A binder for this site on the PTS system oligo-beta-mannoside-specific EIIB component, from the Terrabacteria group, faces a mixed chemical problem. A loop rich in serine and threonine offers hydrogen bonds, nearby methionines present a greasy surface, and lysines add positive charge.

The target sequence is: MKTRIMLICAAGMSTSLLVTKMIKAAQELGEEVEIFALPFSEGEKIISTVDCILLGPQVRYAKPEVEKAIKETGKNIPFDVIEMKDYGMMDGKAVYNFAKKLMNK

The starting design, a 66-residue minibinder, is: SLARRFLRAMRRYQRQGYSKEEAFDRARKELMRDLGIPDDGDDGDDNGPLKQELYLLFYLFITYYL

The predicted pose of the binder on its target:
């Protein structure tokens, strides 16, 4: 089963390049992943299907709502906010490694 | 200023047909290189005033222009 990592971003925010770089980092390590980005309203509907959630720093204010949504699934899904440095640098490797750390991998 | 240098490079790459995201990344790399900073920005000193200015610049640009 592929590890599924969801980034929650602001509506209309362009994150496709960051996701592409994260997938590339996983591929370089020989790791199978599914990585994608959605606004919170869409991502909320599929939280139970993912292994890790990363919040873009622009939506840090949504942490409590993400936590509530996770609790409603009954699953223990790790999540945290992506560092501003890594987001601004489009550092897909750093962000992927951050997700792995959250998942204890 | 760093913002003007970055924006000028951004516009140049966009005129070449790159998407906003790809132009951003190319302009970021170009600016970092011109300032003598490694491509990944990791030289062990993330707290320097120049690097902090760059991180904020890129973050704000992504937030408000991409």

Every structure and effect on binding described here is a prediction model's plausible guess, and none has been measured.

On the binder's second helix, Glu21 hydrogen bonds to the target's Ser14 to Leu17 segment, Asp25 pairs with target Lys21, and Phe24, Arg28 and Met32 cover target Met89 and Met90. The third helix lies against target Pro57, Gln58 and the stretch from Met84 to Met90. Each new design is made from, and compared with, the best so far, called the parent.

The first design is F24Q/L56Y/T63V. In the parent, Phe24 rests on target Met90, Leu56 grazes target Met84, and Thr63 hydrogen bonds to target Gln58. The combination is predicted to impair binding severely. The model finds no reliable placement for the binder, and the damage cannot be assigned to any one substitution.

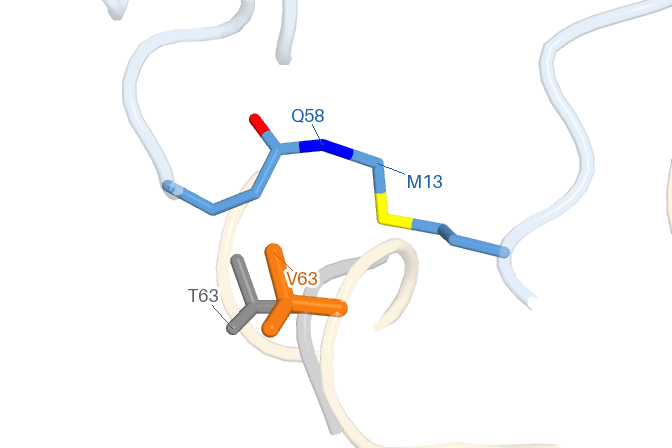
T63V is shown near target Met13 and Gln58, with the old side chain gray, the new one orange and target residues blue. Here and below, any dashes link polar atoms that lie close in one sampled model; only those that persist from model to model count as bonds in the text.

D39P/G48D alters the binder's loop, where Asp39 brushes target Met89 and Gly48 makes no lasting contact. This design ranks better and becomes the parent. The contacts are unchanged and do not explain the gain, though adding a proline and removing a glycine may stiffen the loop.

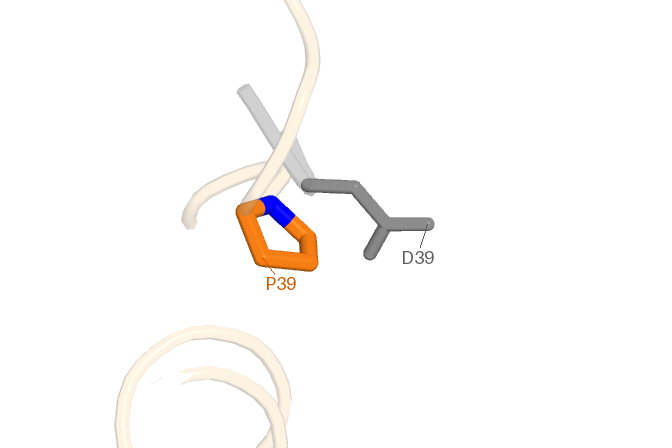
D39P is shown, with no target residue close enough to draw.

E21I/Y55D/L56Y replaces the glutamate bonded to target Thr15, Ser16 and Leu17, the tyrosine lying on target Lys85 and Met89, and the leucine near target Met84. By the model, the design is far less likely to bind, and its placement is uncertain. Isoleucine cannot accept hydrogen bonds and aspartate suits a methionine surface poorly, so either could contribute.

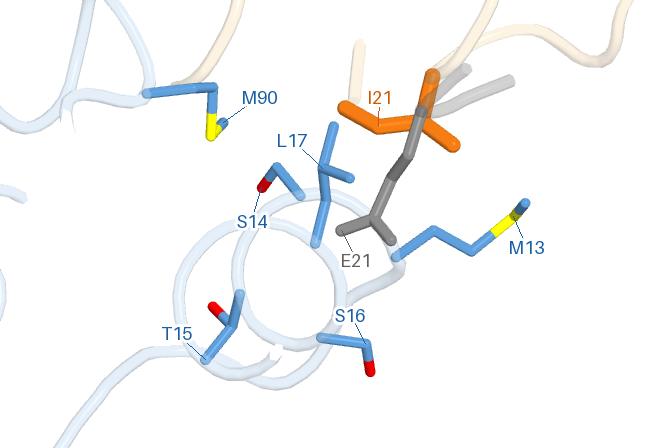
E21I is shown with target Met13 through Leu17 and Met90.

In D25A/L66Y, the outgoing Asp25 touches target Leu17 and forms a salt bridge with target Lys21, while Leu66 meets target Ser14. The pair is predicted to diminish binding. Ala25 loses touch with the target, Tyr66 lies on target Met13, and the binder shifts. Its Glu21 now pairs with target Lys21 and gives up backbone hydrogen bonds to target Ser16 and Leu17, probably a poor trade.

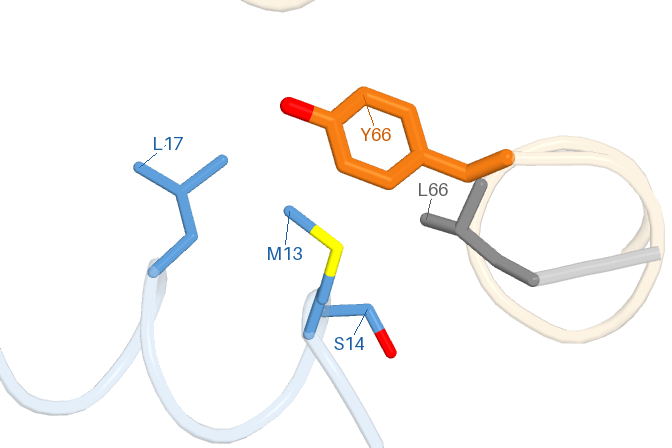
L66Y is shown with target Met13, Ser14 and Leu17.

D34S/T63V changes Asp34, which has no steady target partner, and Thr63, the hydrogen bond partner of target Gln58. It ranks about the same, so the parent stays. Val63 settles against target Met13, and binder Tyr59 gains a hydrogen bond to the target's Gln58 backbone, which may offset the lost hydroxyl.

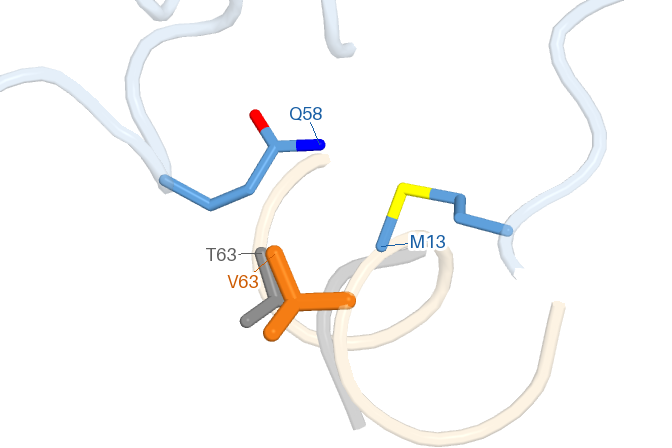
T63V is shown beside target Met13 and Gln58.

F24H/D42E/T63V combines that threonine substitution with changes to Phe24, on target Met90, and Asp42, a loop residue outside the interface. The set is predicted to improve binding and is carried forward. His24 keeps the contact with target Met90, while Val63 only skims target Met13 and Gln58. Binder Glu21 now also reaches target Met90, Leu56 meets target Met84, and Tyr59 bonds to the target's Gln58 backbone. A closer overall fit seems likely, though no single substitution can take the credit.

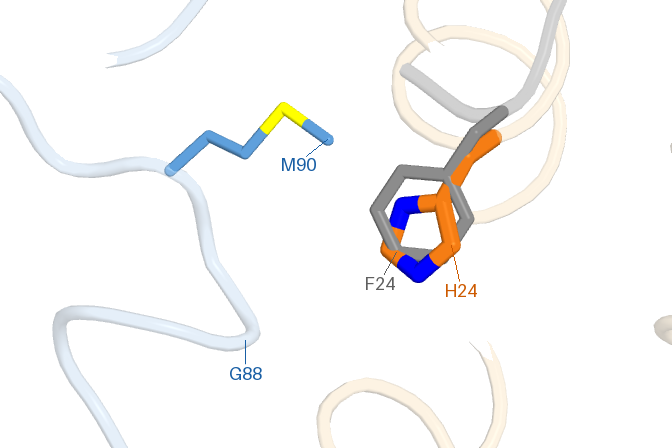
F24H is shown with target Gly88 and Met90.

Y55Q/I62L acts on the third helix, where Tyr55 covers target Lys85 and Met89, and Ile62 fits against target Tyr87, Gly88 and Met90. The design ranks worse. Both new residues keep those partners, but binder His24 loses target Met90. Glutamine's smaller nonpolar surface or leucine's different branching may loosen the fit.

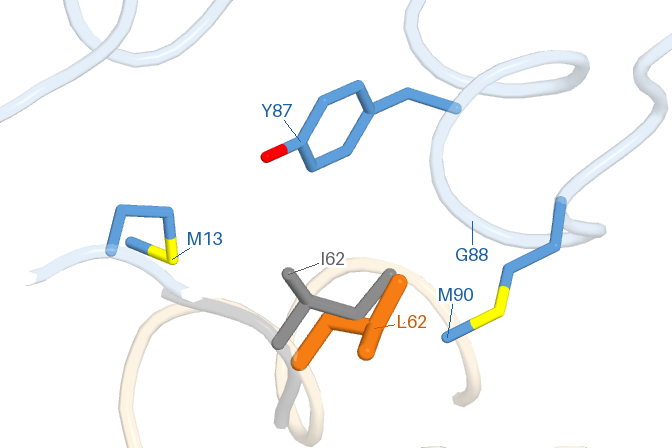
I62L is shown with target Met13, Tyr87, Gly88 and Met90.

R28I/Y55W changes the same tyrosine along with Arg28, which lies on target Met89 and hydrogen bonds to its backbone, close to the like charge of target Lys21. Binding is predicted to diminish sharply, and no convincing complex forms. Isoleucine's side chain cannot supply that hydrogen bond, and tryptophan may be too bulky.

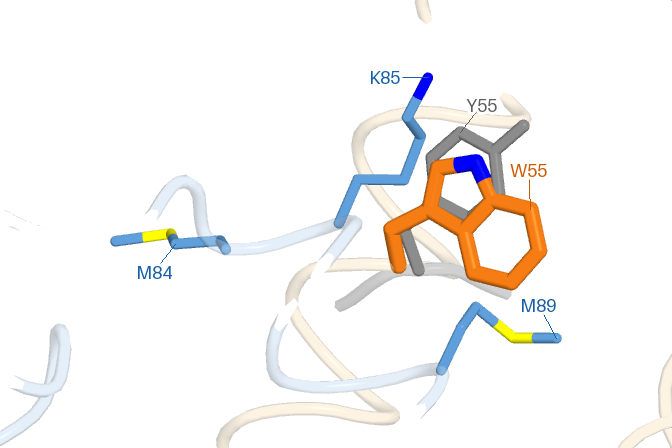
Y55W is shown with target Met84, Lys85 and Met89.

H24S/D25W/D46I replaces the histidine on target Met90 and the aspartates paired with target Lys21 and Lys85. It ranks far worse, with no dependable binding geometry. Removing the charges that complement these lysines is a plausible cause, as is losing the ring at position 24.

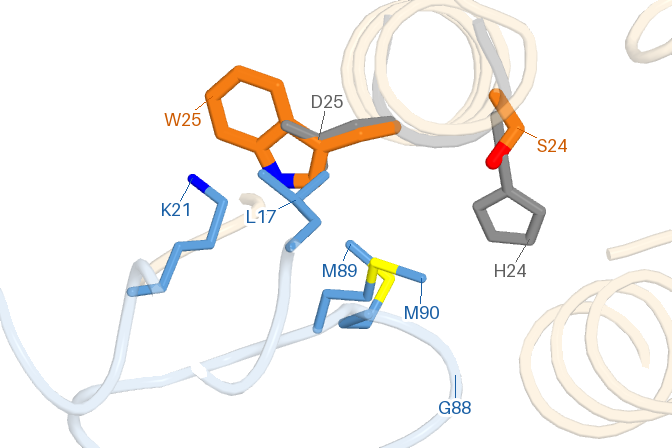
D25W and H24S are shown with target Leu17, Lys21, Gly88, Met89 and Met90.

E21D/R28E/Y59M shortens the glutamate at the target's serine loop, reverses the charge beside target Met89, and removes a tyrosine touching target Pro57, Gln58, Met84 and Tyr87. The model finds this design much less likely to bind and cannot dock it with confidence. Aspartate keeps the charge but may lack the reach, although the other substitutions could equally be responsible.

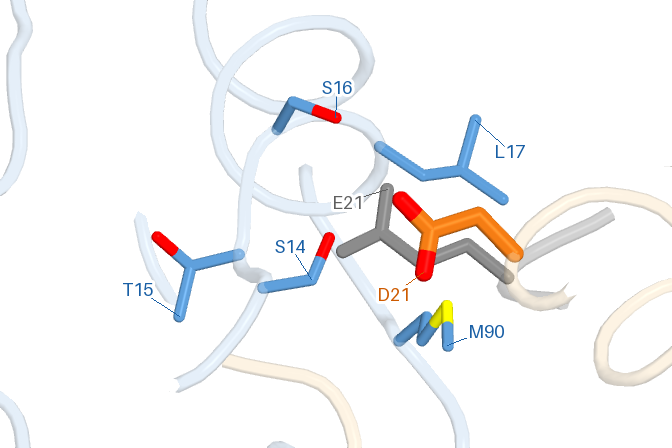
E21D, laid onto the parent's pose, is shown with target Ser14 through Leu17 and Met90.

F61V/Y64L exchanges two aromatic residues of the third helix, neither in steady contact with the target. The pair is predicted to boost binding, making this the new parent. Val61 and Leu64 also stay out of the interface, so contacts offer no explanation. Smaller side chains might help the binder's own helices fit together.

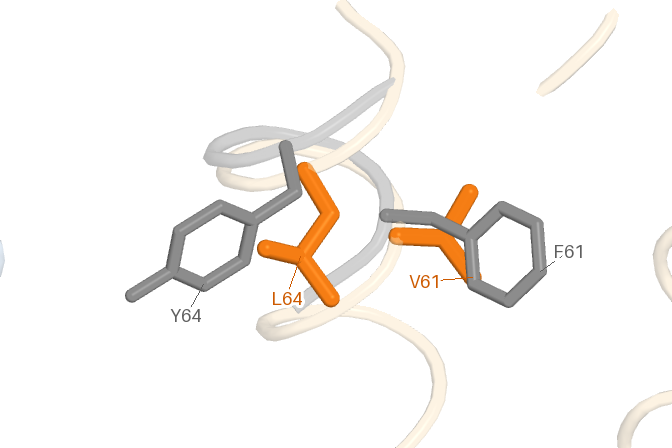
F61V and Y64L are shown, with no target residue near enough to draw.

In E22K/I62Q, the original Glu22 lightly touches target Leu17, and Ile62 sits against target Tyr87, Gly88 and Met90. These substitutions are predicted to impair binding. Lys22 remains peripheral, while Gln62 keeps only target Tyr87. A polar amide probably covers this hydrophobic patch less well than isoleucine.

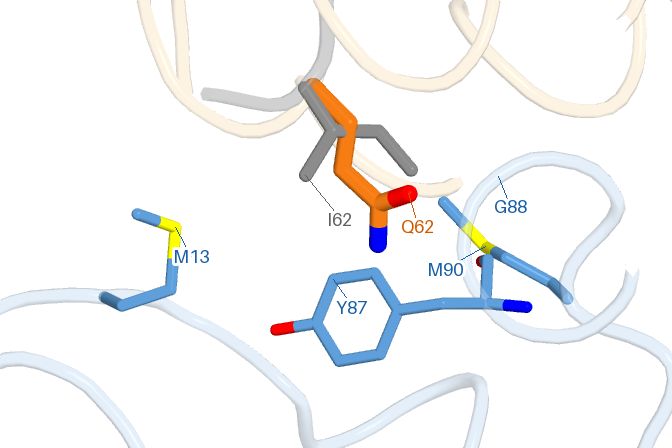
I62Q is shown with target Met13, Tyr87, Gly88 and Met90.

R28H/F58L changes the arginine bonded to the backbone of target Met89 and the phenylalanine lying over target Gly88 and Met89. The design ranks far below the parent and has no trustworthy bound structure. Histidine may be too short to reach the backbone, and leucine lacks the flat face that lets a ring lie close over glycine.

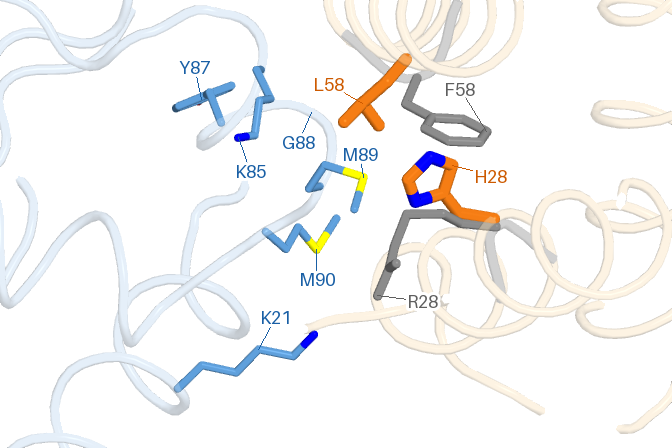
R28H and F58L, laid onto the parent's pose, are shown with target Lys21, Lys85 and Tyr87 through Met90.

H24Y/D34S enlarges the ring resting on target Met90 and again replaces the noncontacting Asp34. By the model, binding becomes less likely. Tyr24 keeps target Met90 and adds a hydrogen bond to the target's Gly88 backbone, but binder Glu21 and Leu56 lose target Met90 and Met84, respectively. The larger ring may cost more in surrounding fit than its new bond returns.

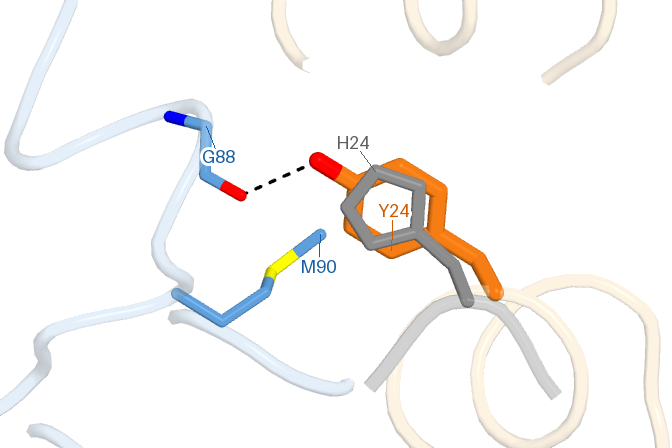
H24Y is shown with target Gly88 and Met90.

R28M/F58I/Y59R replaces the arginine and phenylalanine around target Met89, plus the tyrosine spanning target Pro57, Gln58, Met84 and Tyr87. This is predicted to impair binding greatly, and the model settles on no clear arrangement. The loss of both rings and of Arg28's hydrogen bond probably strips away too much of the interface.

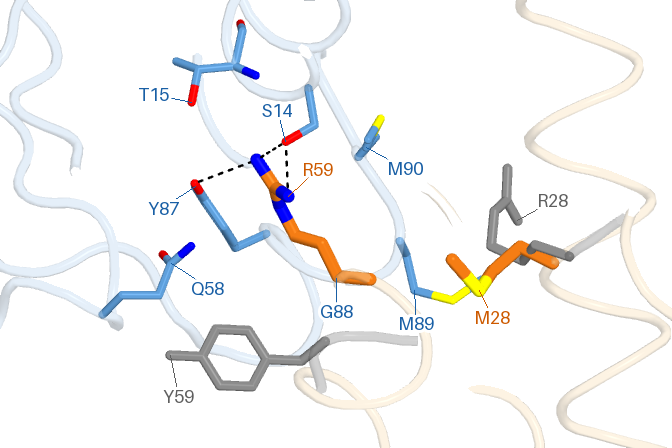
Y59R and R28M are shown with target Ser14, Thr15, Gln58 and Tyr87 through Met90.

D25I/L56M changes the aspartate that meets target Leu17 and Lys21, and the leucine on target Met84. It ranks much worse. Met56 retains its partner, but Ile25 moves onto target Met90 and the salt bridge disappears. Binder Glu21 also loses hydrogen bonds to target Ser14, Thr15 and Ser16. Together with the design containing D25A, this suggests that Asp25 helps hold Glu21 in position.

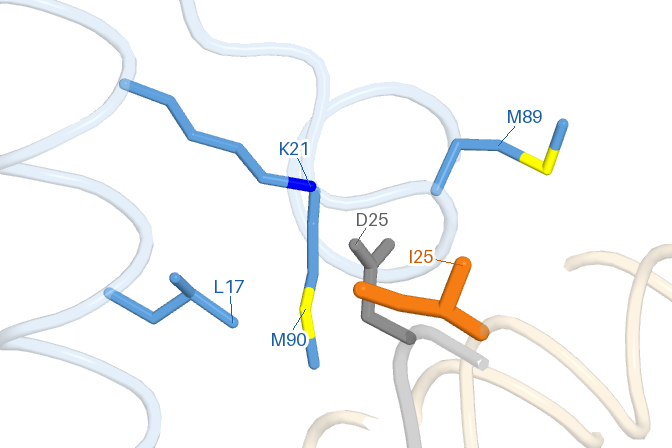
D25I is shown with target Leu17, Lys21, Met89 and Met90.

E21K/Y55F/V63A alters the glutamate at the target's serine loop, the tyrosine on target Lys85 and Met89, and the valine skimming target Met13 and Gln58. The set is predicted to diminish binding steeply, leaving no credible complex. Lysine is the natural suspect, since it cannot accept hydrogen bonds from backbone amides, but its effect is not isolated.

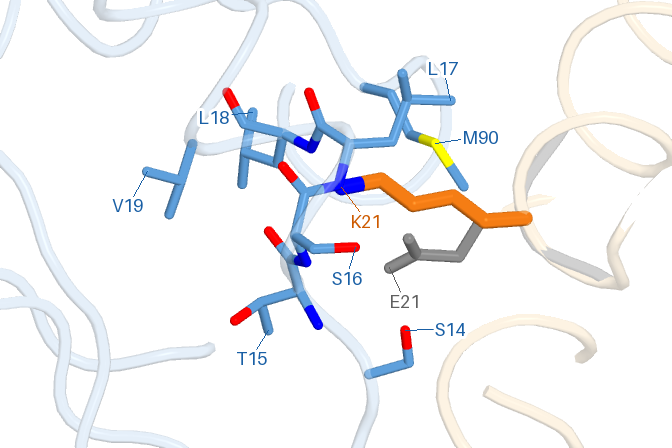
E21K, laid onto the parent's pose, is shown with target Ser14 through Val19 and Met90.

The best design overall carries F24H/D39P/D42E/G48D/F61V/T63V/Y64L. It ranks far better than the start, and its interface is predicted with confidence.

Its sequence is: SLARRFLRAMRRYQRQGYSKEEAHDRARKELMRDLGIPPDGEDGDDNDPLKQELYLLFYLVIVLYL

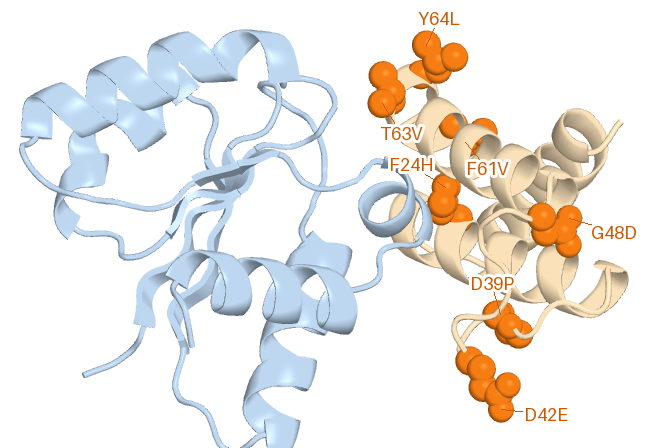
The whole final complex is shown with the target pale blue, the binder pale orange and side chains that differ from the start as orange spheres.

For this target, the predictions favor a glutamate at binder position 21 to accept hydrogen bonds from target Ser14 to Leu17, and aspartates at 25 and 46 to pair with target Lys21 and Lys85. They favor arginine at 28, bonded to the backbone of target Met89 despite the nearby positive charge. The target's methionine-rich surface is best covered by binder rings at 55, 58 and 59, a modest ring such as histidine at 24, and the nonpolar Met32, Leu56 and Ile62.

Because substitutions come in groups, these preferences are inferences. The predicted gains preserve the central contacts while adjusting the binder's loop, the edge of its interface and residues outside it. The changes to avoid, by the model, are trading the interface acids for hydrophobic or positive side chains, replacing Arg28, and making the binder's hydrophobic contact residues polar or stripping them of their rings.